User: The target is a type II bacterial toxin-antitoxin system ParE-like toxin domain-containing protein: MYEIRFTGAAGKYLKKVKEKGLRKAFQSALEEISSDPYIGELKTGDLAGVYCYNVYYSQTNYELAYKIYEEDGQMAVVILAGTRENFYNELKRYMK
The starting antibody Fv, with heavy (HC) and light (LC) chains each numbered sequentially, is: VH: EVQLVQSGAEVKKPGASVKVSCKASGYTFTLYYMHWVRQAPGQGLEWIGYIKPKTGRTTYRRKFQGRVTMTADTSTSTVYMELSSLRSEDTAVYYCARGIYRIPNSPFEYWGQGTLVTVSS VL: DVQVTQSPSSLSASVGDRVTITCRSSQSRGLLGDSLDVSWYLHKPGKAPQLLIYETDNRASGVPDRFSGSGSGTDFTLTISSLQPEDFATYYCQQSYKLTTTFGQGTKVEIK

Backbone model:
Amino acid sequence: MYEIRFTGAAGKYLKKVKEKGLRKAFQSALEEISSDPYIGELKTGDLAGVYCYNVYYSQTNYELAYKIYEEDGQMAVVILAGTRENFYNELKRYMK
Amino acid sequence: EVQLVQSGAEVKKPGASVKVSCKASGYTFTLYYMHWVRQAPGQGLEWIGYIKPKTGRTTYRRKFQGRVTMTADTSTSTVYMELSSLRSEDTAVYYCARGIYRIPNSPFEYWGQGTLVTVSS
Amino acid sequence: DVQVTQSPSSLSASVGDRVTITCRSSQSRGLLGDSLDVSWYLHKPGKAPQLLIYETDNRASGVPDRFSGSGSGTDFTLTISSLQPEDFATYYCQQSYKLTTTFGQGTKVEIK
């Protein structure tokens, strides 16, 4: 299993999610990423090296963006979480 | 209406394999994980594992790792569970089950009717 | 894998009795720090299991009001407020963690 870590931005977003069902959907997605982080879609261009994983809940697509680190105890660092609107623009701003 | 219809009862000898089918209808087959659960006589419910039909990805309980294989046929909306190297303690009713949600860790709202597998010498 | 232990293993009760079944888990929290949930199932011989309670305290569709769930952390309870003739069955709690699922050993509720 890969260790899951959160940046400040990702942690803040996930703390603000109050709906129990949505929190469970994110928890389940994080368990999947922990088990095999290569299930996400590897991005290219401005987002090279970032993996994204869709979380579908209540007719809304949410996204988790993360990076994989294979050295020093295998880790996936979640760098952003949010809805699909504006998500990639926010992710690009974060990567600057 | 969600329905899960399983194949009929099987009688097997020790060392053989069994393949149980579960045909799904009434929902989008590829969006939900399918689980398998069994109950041996006088025993409780025992989770075996799951498959994601769209990708073929599986997770098995460690006890069954190496003896169980789950597959899916999206053209027929059918999941299969094959258990090999059968022993008498594998005698059980085997159920397929689908969760409420499109996530692996989901409560099981829909169940197949069960398939009795008897392993006898 | 998470360990899940039910108590009692069996009990005898009369129609109209209040019945309480407990479930204890070896794992208290998930990756987001929230308490993990428990689901409860009813199982009768010759029938598929029936989901009663999901996410610790939500009744599944069609489940009567006499069934309720509660708990957090490692300790969870299923309560049947007034036992009915159709409630004599075996009850299972269930928890999932790190993509694996574990059922409790079951609690058989028998007629007195």

Expert: Every structure and binding outcome here is a computed prediction, not a measurement.

User: LC Lys98 rests against target Met1 and makes a backbone hydrogen bond to Glu31. Does LC K98N gain or lose affinity?

Expert: Neither, by prediction, so the starting design remains the parent. Asparagine loses the Met1 contact but keeps the backbone bond, which suggests the side chain matters little.

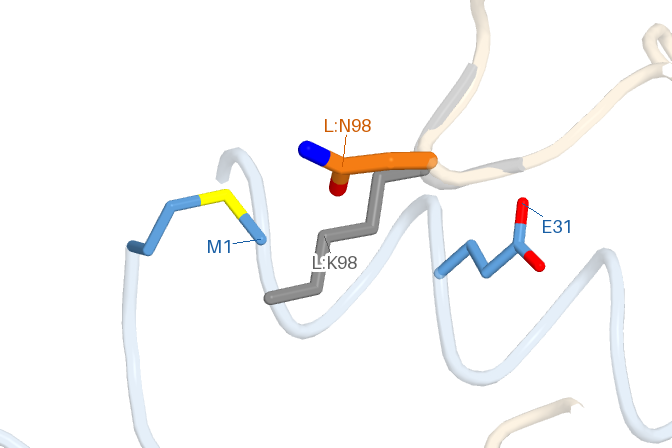
LC K98N is shown near target Met1 and Glu31, with the old side chain gray, the new one orange and target residues blue. Only one of the repeated predictions is pictured each time, with dashes for its possible hydrogen bonds; the description keeps to bonds found in a majority of the models.

User: HC Asn105 hydrogen-bonds to target Glu31, LC Leu32 nestles among target Leu14, Arg23, Phe26, Gln27 and Leu30, and LC Leu36 grazes target Gln27. Should I expect HC N105F + LC L32F + LC L36P to boost binding?

Expert: No, expect a steep decline. No reliable bound structure emerges, so contacts cannot show which mutation is responsible.

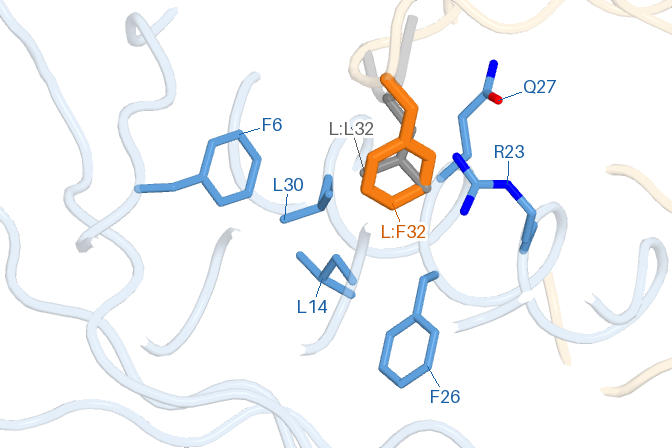
LC L32F is shown among target Leu14, Phe26 and Leu30.

User: LC L32E alone, in that same patch: good idea or bad idea?

Expert: Bad idea; predicted binding drops sharply, again without a dependable pose. The patch is largely hydrophobic, and burying a charge there is probably costly.

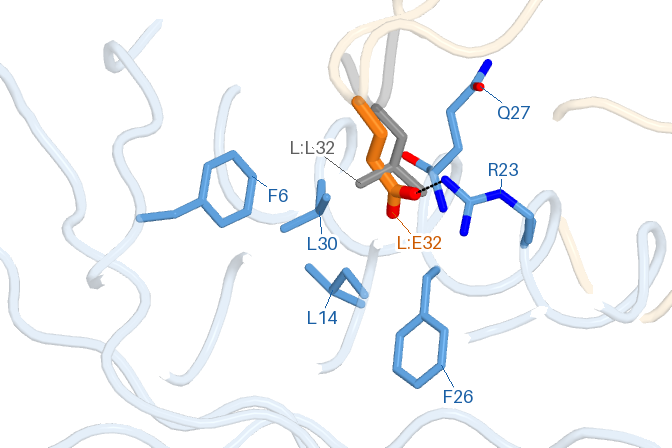
LC L32E appears beside target Leu14, Phe26 and Leu30.

User: LC Leu99 lies against target Glu31 and Glu32, with a backbone hydrogen bond to Glu31. Rate LC L99K.

Expert: Harmful, according to the prediction. Lysine keeps that bond, reaches target Ser35 and forms a salt bridge with Glu32. However, HC Tyr33 loses its hydrogen bond to that glutamate, and HC contacts with target Asp36 and Tyr56 loosen. The new charge may displace a more useful partner.

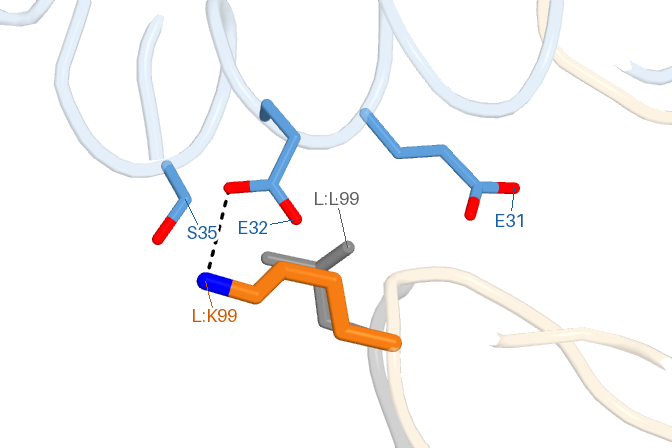
LC L99K is drawn with target Glu31, Glu32 and Ser35.

User: HC Ile103, in CDR-H3, touches target Ala25 and Ser28. Suppose HC I103Y is introduced. What happens?

Expert: Predicted binding improves, and this mutant becomes the parent. Tyrosine keeps both contacts and adds target Lys24, while HC Tyr101 meets target Tyr57. The broad ring probably covers the helix more fully.

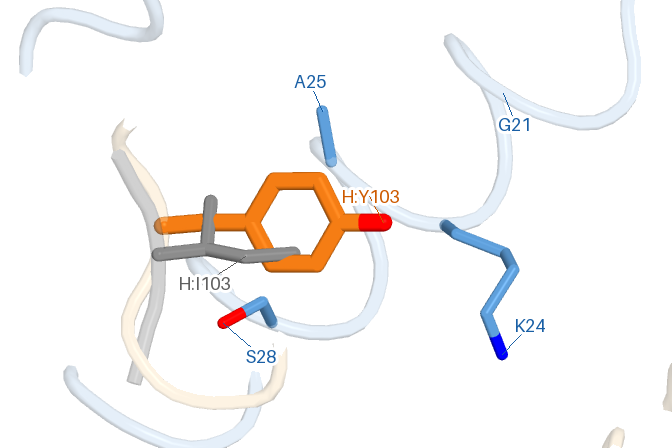
HC I103Y is shown with target Lys24, Ala25 and Ser28.

User: LC Gly30 only brushes target Gln27. Does LC G30H gain or lose affinity against the new parent?

Expert: It loses predicted affinity. Histidine settles against Gln27, but LC Leu32 loses target Arg23 and Phe26. Adding a side chain may shift CDR-L1 out of its seat.

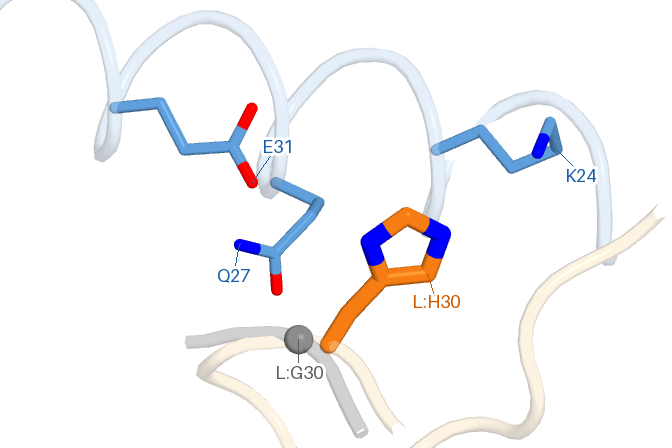
LC G30H appears near target Lys24, Gln27 and Glu31.

User: In this parent, HC Asn105 just skims target Ser28 and Glu31. Should I expect a boost from HC N105S?

Expert: Yes, a boost is predicted, and the mutation is kept. Serine touches the same residues just as lightly, so the contacts do not explain the gain.

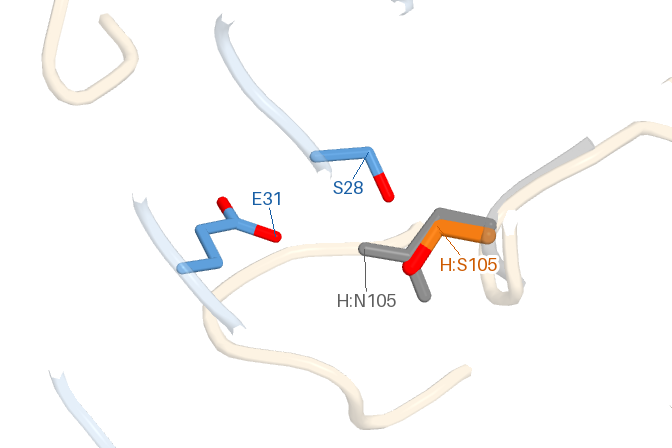
HC N105S is drawn beside target Ser28 and Glu31.

User: LC Leu31 contacts target Leu30 and Glu31, while LC Thr100 has no lasting contact. Is LC L31I + LC T100I a good idea?

Expert: Good idea; predicted affinity rises, and both join the parent. LC Ile31 keeps target Leu30 and trades Glu31 for Ile4 and Gln27, plausibly a better setting for a hydrophobic side chain. LC Ile100 stays off the target, but its contribution cannot be separated out.

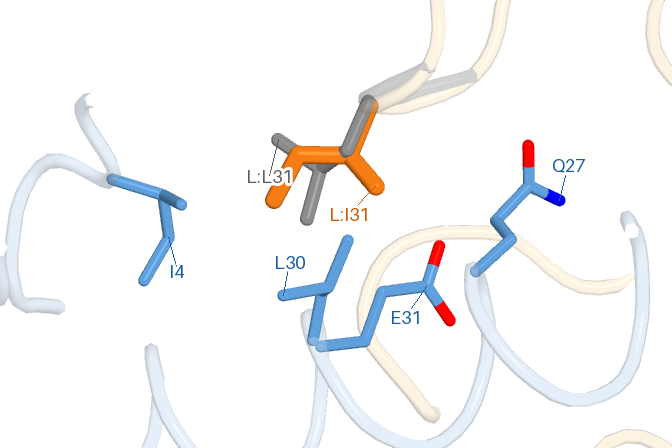
LC L31I is shown among target Ile4, Gln27, Leu30 and Glu31.

User: HC Pro104 leans on target Glu32, and LC Leu99 on both Glu31 and Glu32. Rate HC P104L + LC L99G.

Expert: Harmful, as modelled. HC Leu104 gains a backbone hydrogen bond to target Ser28, but LC Gly99 hardly reaches the target, and neither covers Glu32. That lost packing may be the cost, though neither mutation is isolated.

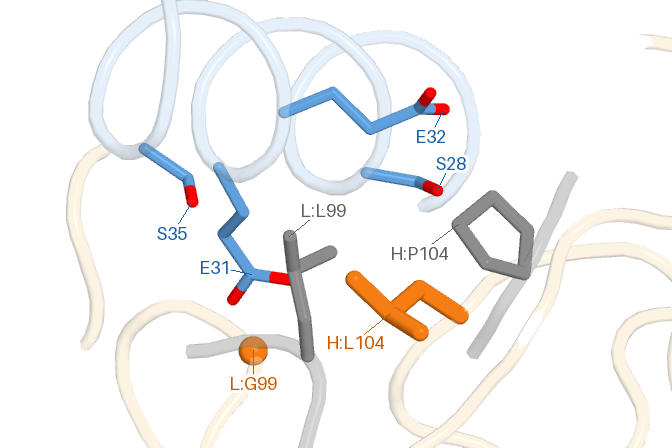
HC P104L + LC L99G appears with target Ser28, Glu31 and Glu32.

User: LC Lys98 still touches target Met1 and bonds to Glu31. What happens if LC K98N goes into this parent?

Expert: Little change is predicted, so the parent stands. Again the Met1 contact goes and the backbone bond survives, while LC Leu99 adds its own to target Glu31.

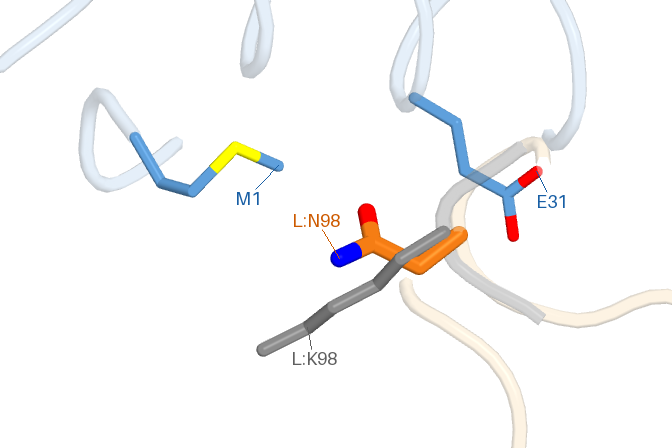
LC K98N is drawn beside target Met1 and Glu31.

User: HC Glu109 has no stable target contact, while LC Lys98 and Leu99 span target Met1, Glu31 and Glu32. Does HC E109A + LC K98N + LC L99G gain or lose affinity?

Expert: It is predicted to lose affinity. Both LC positions make backbone bonds to target Glu31, but the leucine's packing disappears. Two weaker mutants now share LC L99G, which makes it a suspect without proving the case.

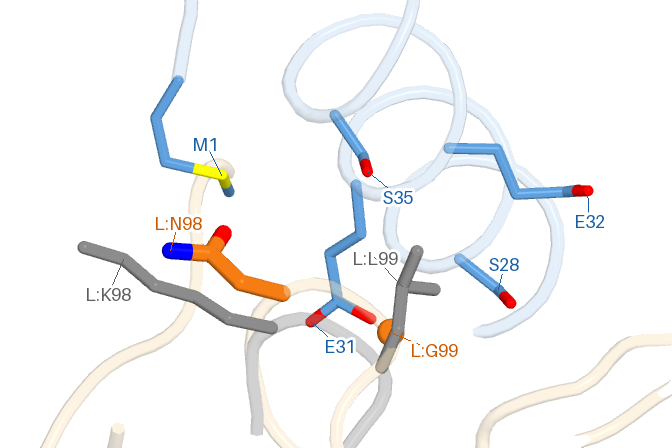
LC K98N + LC L99G is shown with target Met1, Glu31 and Glu32.

User: LC Ile31 touches target Ile4, LC Leu32 touches target Phe26, and both meet Gln27 and Leu30. Should I expect LC I31P + LC L32F to boost binding?

Expert: No, expect a decline. Proline contacts only target Glu31, phenylalanine shifts to Ile4, Leu30 and Glu31, and LC Lys98 loses its contacts. A rigid proline beside a bulky ring may reshape CDR-L1.

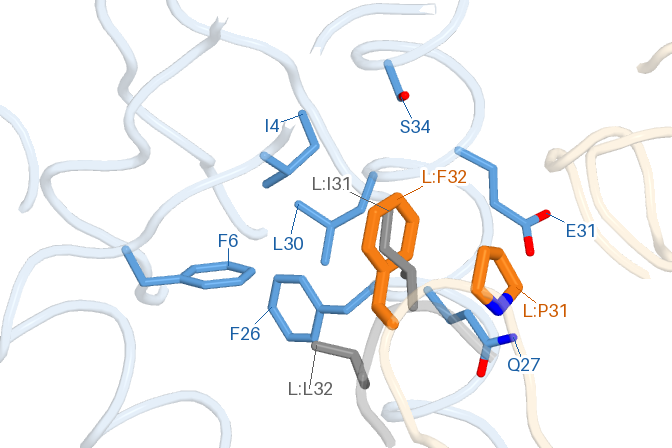
LC I31P + LC L32F appears among target Ile4, Phe26, Leu30 and Glu31.

User: HC Pro104 rests on target Glu32, LC Asp37 forms salt bridges with target Lys20 and Lys24, and LC Lys98 meets target Met1 and Glu31. HC P104L + LC D37M + LC K98N: good idea or bad?

Expert: Good idea; computed affinity rises, making this the parent. HC Leu104 keeps target Glu32 and adds a backbone bond to Ser28. LC Met37 lies along both lysines, perhaps exploiting their hydrocarbon stems, and LC Asn98 retains the backbone bond. HC Tyr33 and Lys52 also gain hydrogen bonds to target Tyr53. The credit belongs to the combination, although LC K98N alone looks neutral.

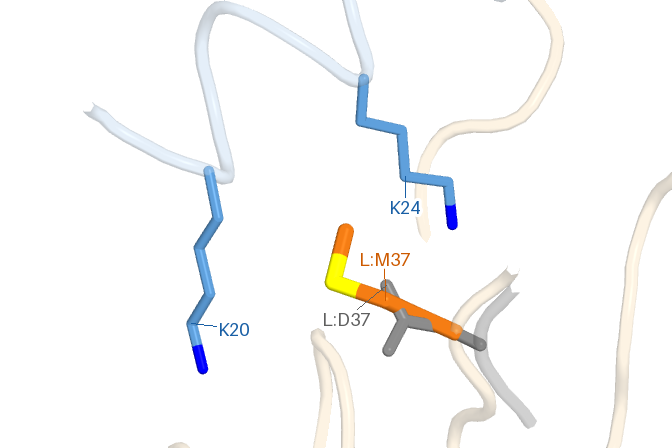
LC D37M is drawn with target Lys20 and Lys24.

User: HC Tyr33 hydrogen-bonds to target Glu32 and Tyr53, and HC Tyr103 covers target Lys24, Ala25, Ser28 and Tyr57. Rate HC Y33I + HC Y103W.

Expert: Very harmful, by prediction. Tryptophan keeps its predecessor's contacts and adds target Gly21, whereas isoleucine loses hold of the target. The missing hydrogen bonds seem the likelier cause.

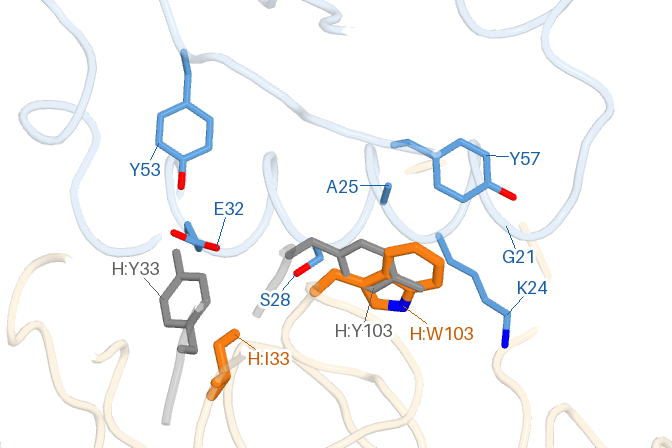
HC Y33I + HC Y103W is shown with target Lys24, Glu32, Tyr53 and Tyr57.

User: LC Asn98 makes only its backbone bond to target Glu31. Suppose LC N98M is introduced. What happens?

Expert: Predicted binding hardly changes, and the parent stays. Methionine keeps the bond and adds packing against target Met1 and Glu31, again suggesting that side-chain contacts here count for little.

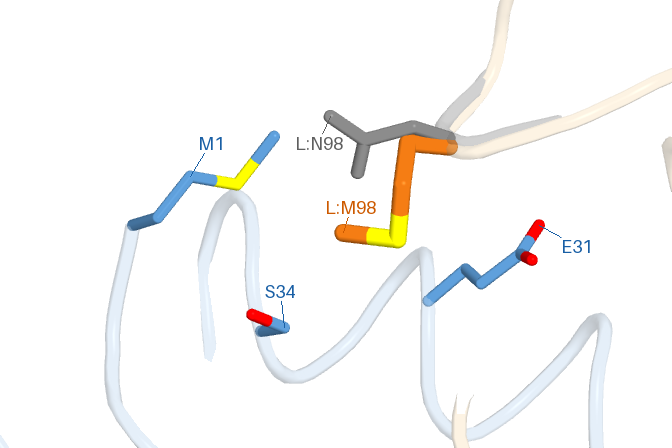
LC N98M appears near target Met1, Glu31 and Ser34.

User: HC Tyr33 still bonds to target Glu32 and Tyr53. Does HC Y33I alone gain or lose affinity?

Expert: It loses a great deal of predicted affinity. Both bonds vanish, as does the salt bridge from HC Arg57 to target Asp36. HC Lys52 switches from target Tyr53 to Glu32, apparently without compensating. This mutation suffices for a large loss, leaving the effect of HC Y103W unresolved.

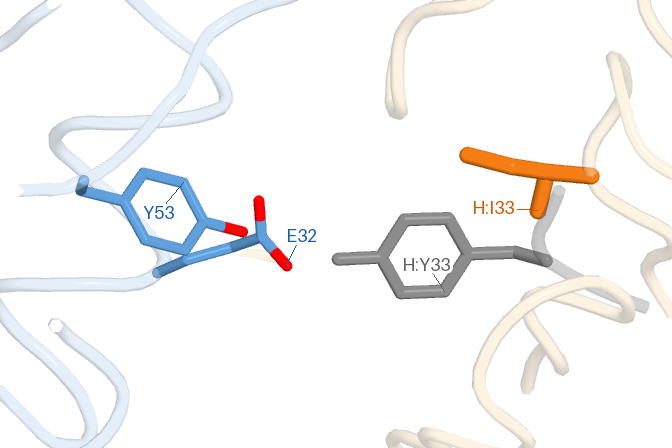
HC Y33I is drawn beside target Glu32 and Tyr53.

User: Which design is best overall?

Expert: The one carrying HC I103Y + P104L + N105S and LC L31I + D37M + K98N + T100I, predicted to bind far better than the start: VH: EVQLVQSGAEVKKPGASVKVSCKASGYTFTLYYMHWVRQAPGQGLEWIGYIKPKTGRTTYRRKFQGRVTMTADTSTSTVYMELSSLRSEDTAVYYCARGIYRYLSSPFEYWGQGTLVTVSS VL: DVQVTQSPSSLSASVGDRVTITCRSSQSRGILGDSLMVSWYLHKPGKAPQLLIYETDNRASGVPDRFSGSGSGTDFTLTISSLQPEDFATYYCQQSYNLITTFGQGTKVEIK

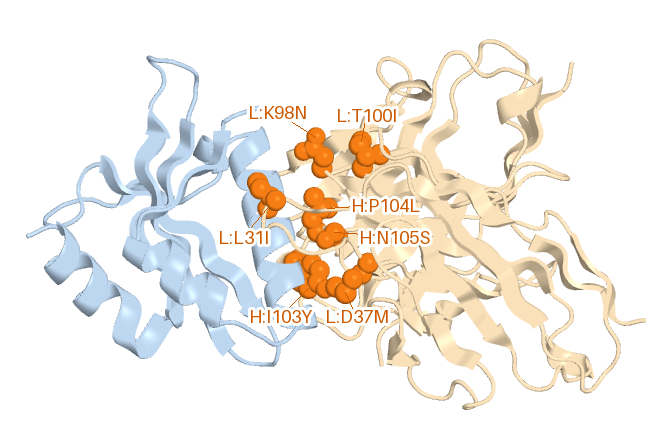
The whole final complex shows the target in pale blue, the binder in pale orange and the changed side chains as orange spheres.

User: What does this target want from a binder?

Expert: The predictions favor close packing along the target's helical stretch from Lys20 to Ser35. That means aliphatic side chains at LC 31 and 32 against target Ile4, Phe26 and Leu30, tyrosine at HC 103 over target Lys24, Ala25 and Ser28, and leucine at LC 99 across target Glu31 and Glu32. Small, polar serine suits HC 105, while HC Leu104 and LC Met37 are supported only in combination.

Among polar contacts, the predictions most clearly favor keeping HC Tyr33 bonded to target Glu32 and Tyr53. Salt bridges also link HC Arg57, LC Asp34 and LC Asp57 to target Asp36, Arg23 and Lys20 respectively, though those positions are untested. LC 98 bonds through the backbone and accepts lysine, asparagine or methionine.

The predictions argue most strongly against isoleucine at HC 33 and negative charge at LC 32, then against histidine at LC 30 and lysine at LC 99. Glycine at LC 99, phenylalanine at LC 32 and prolines in CDR-L1 also look unfavorable, though only from combined mutations.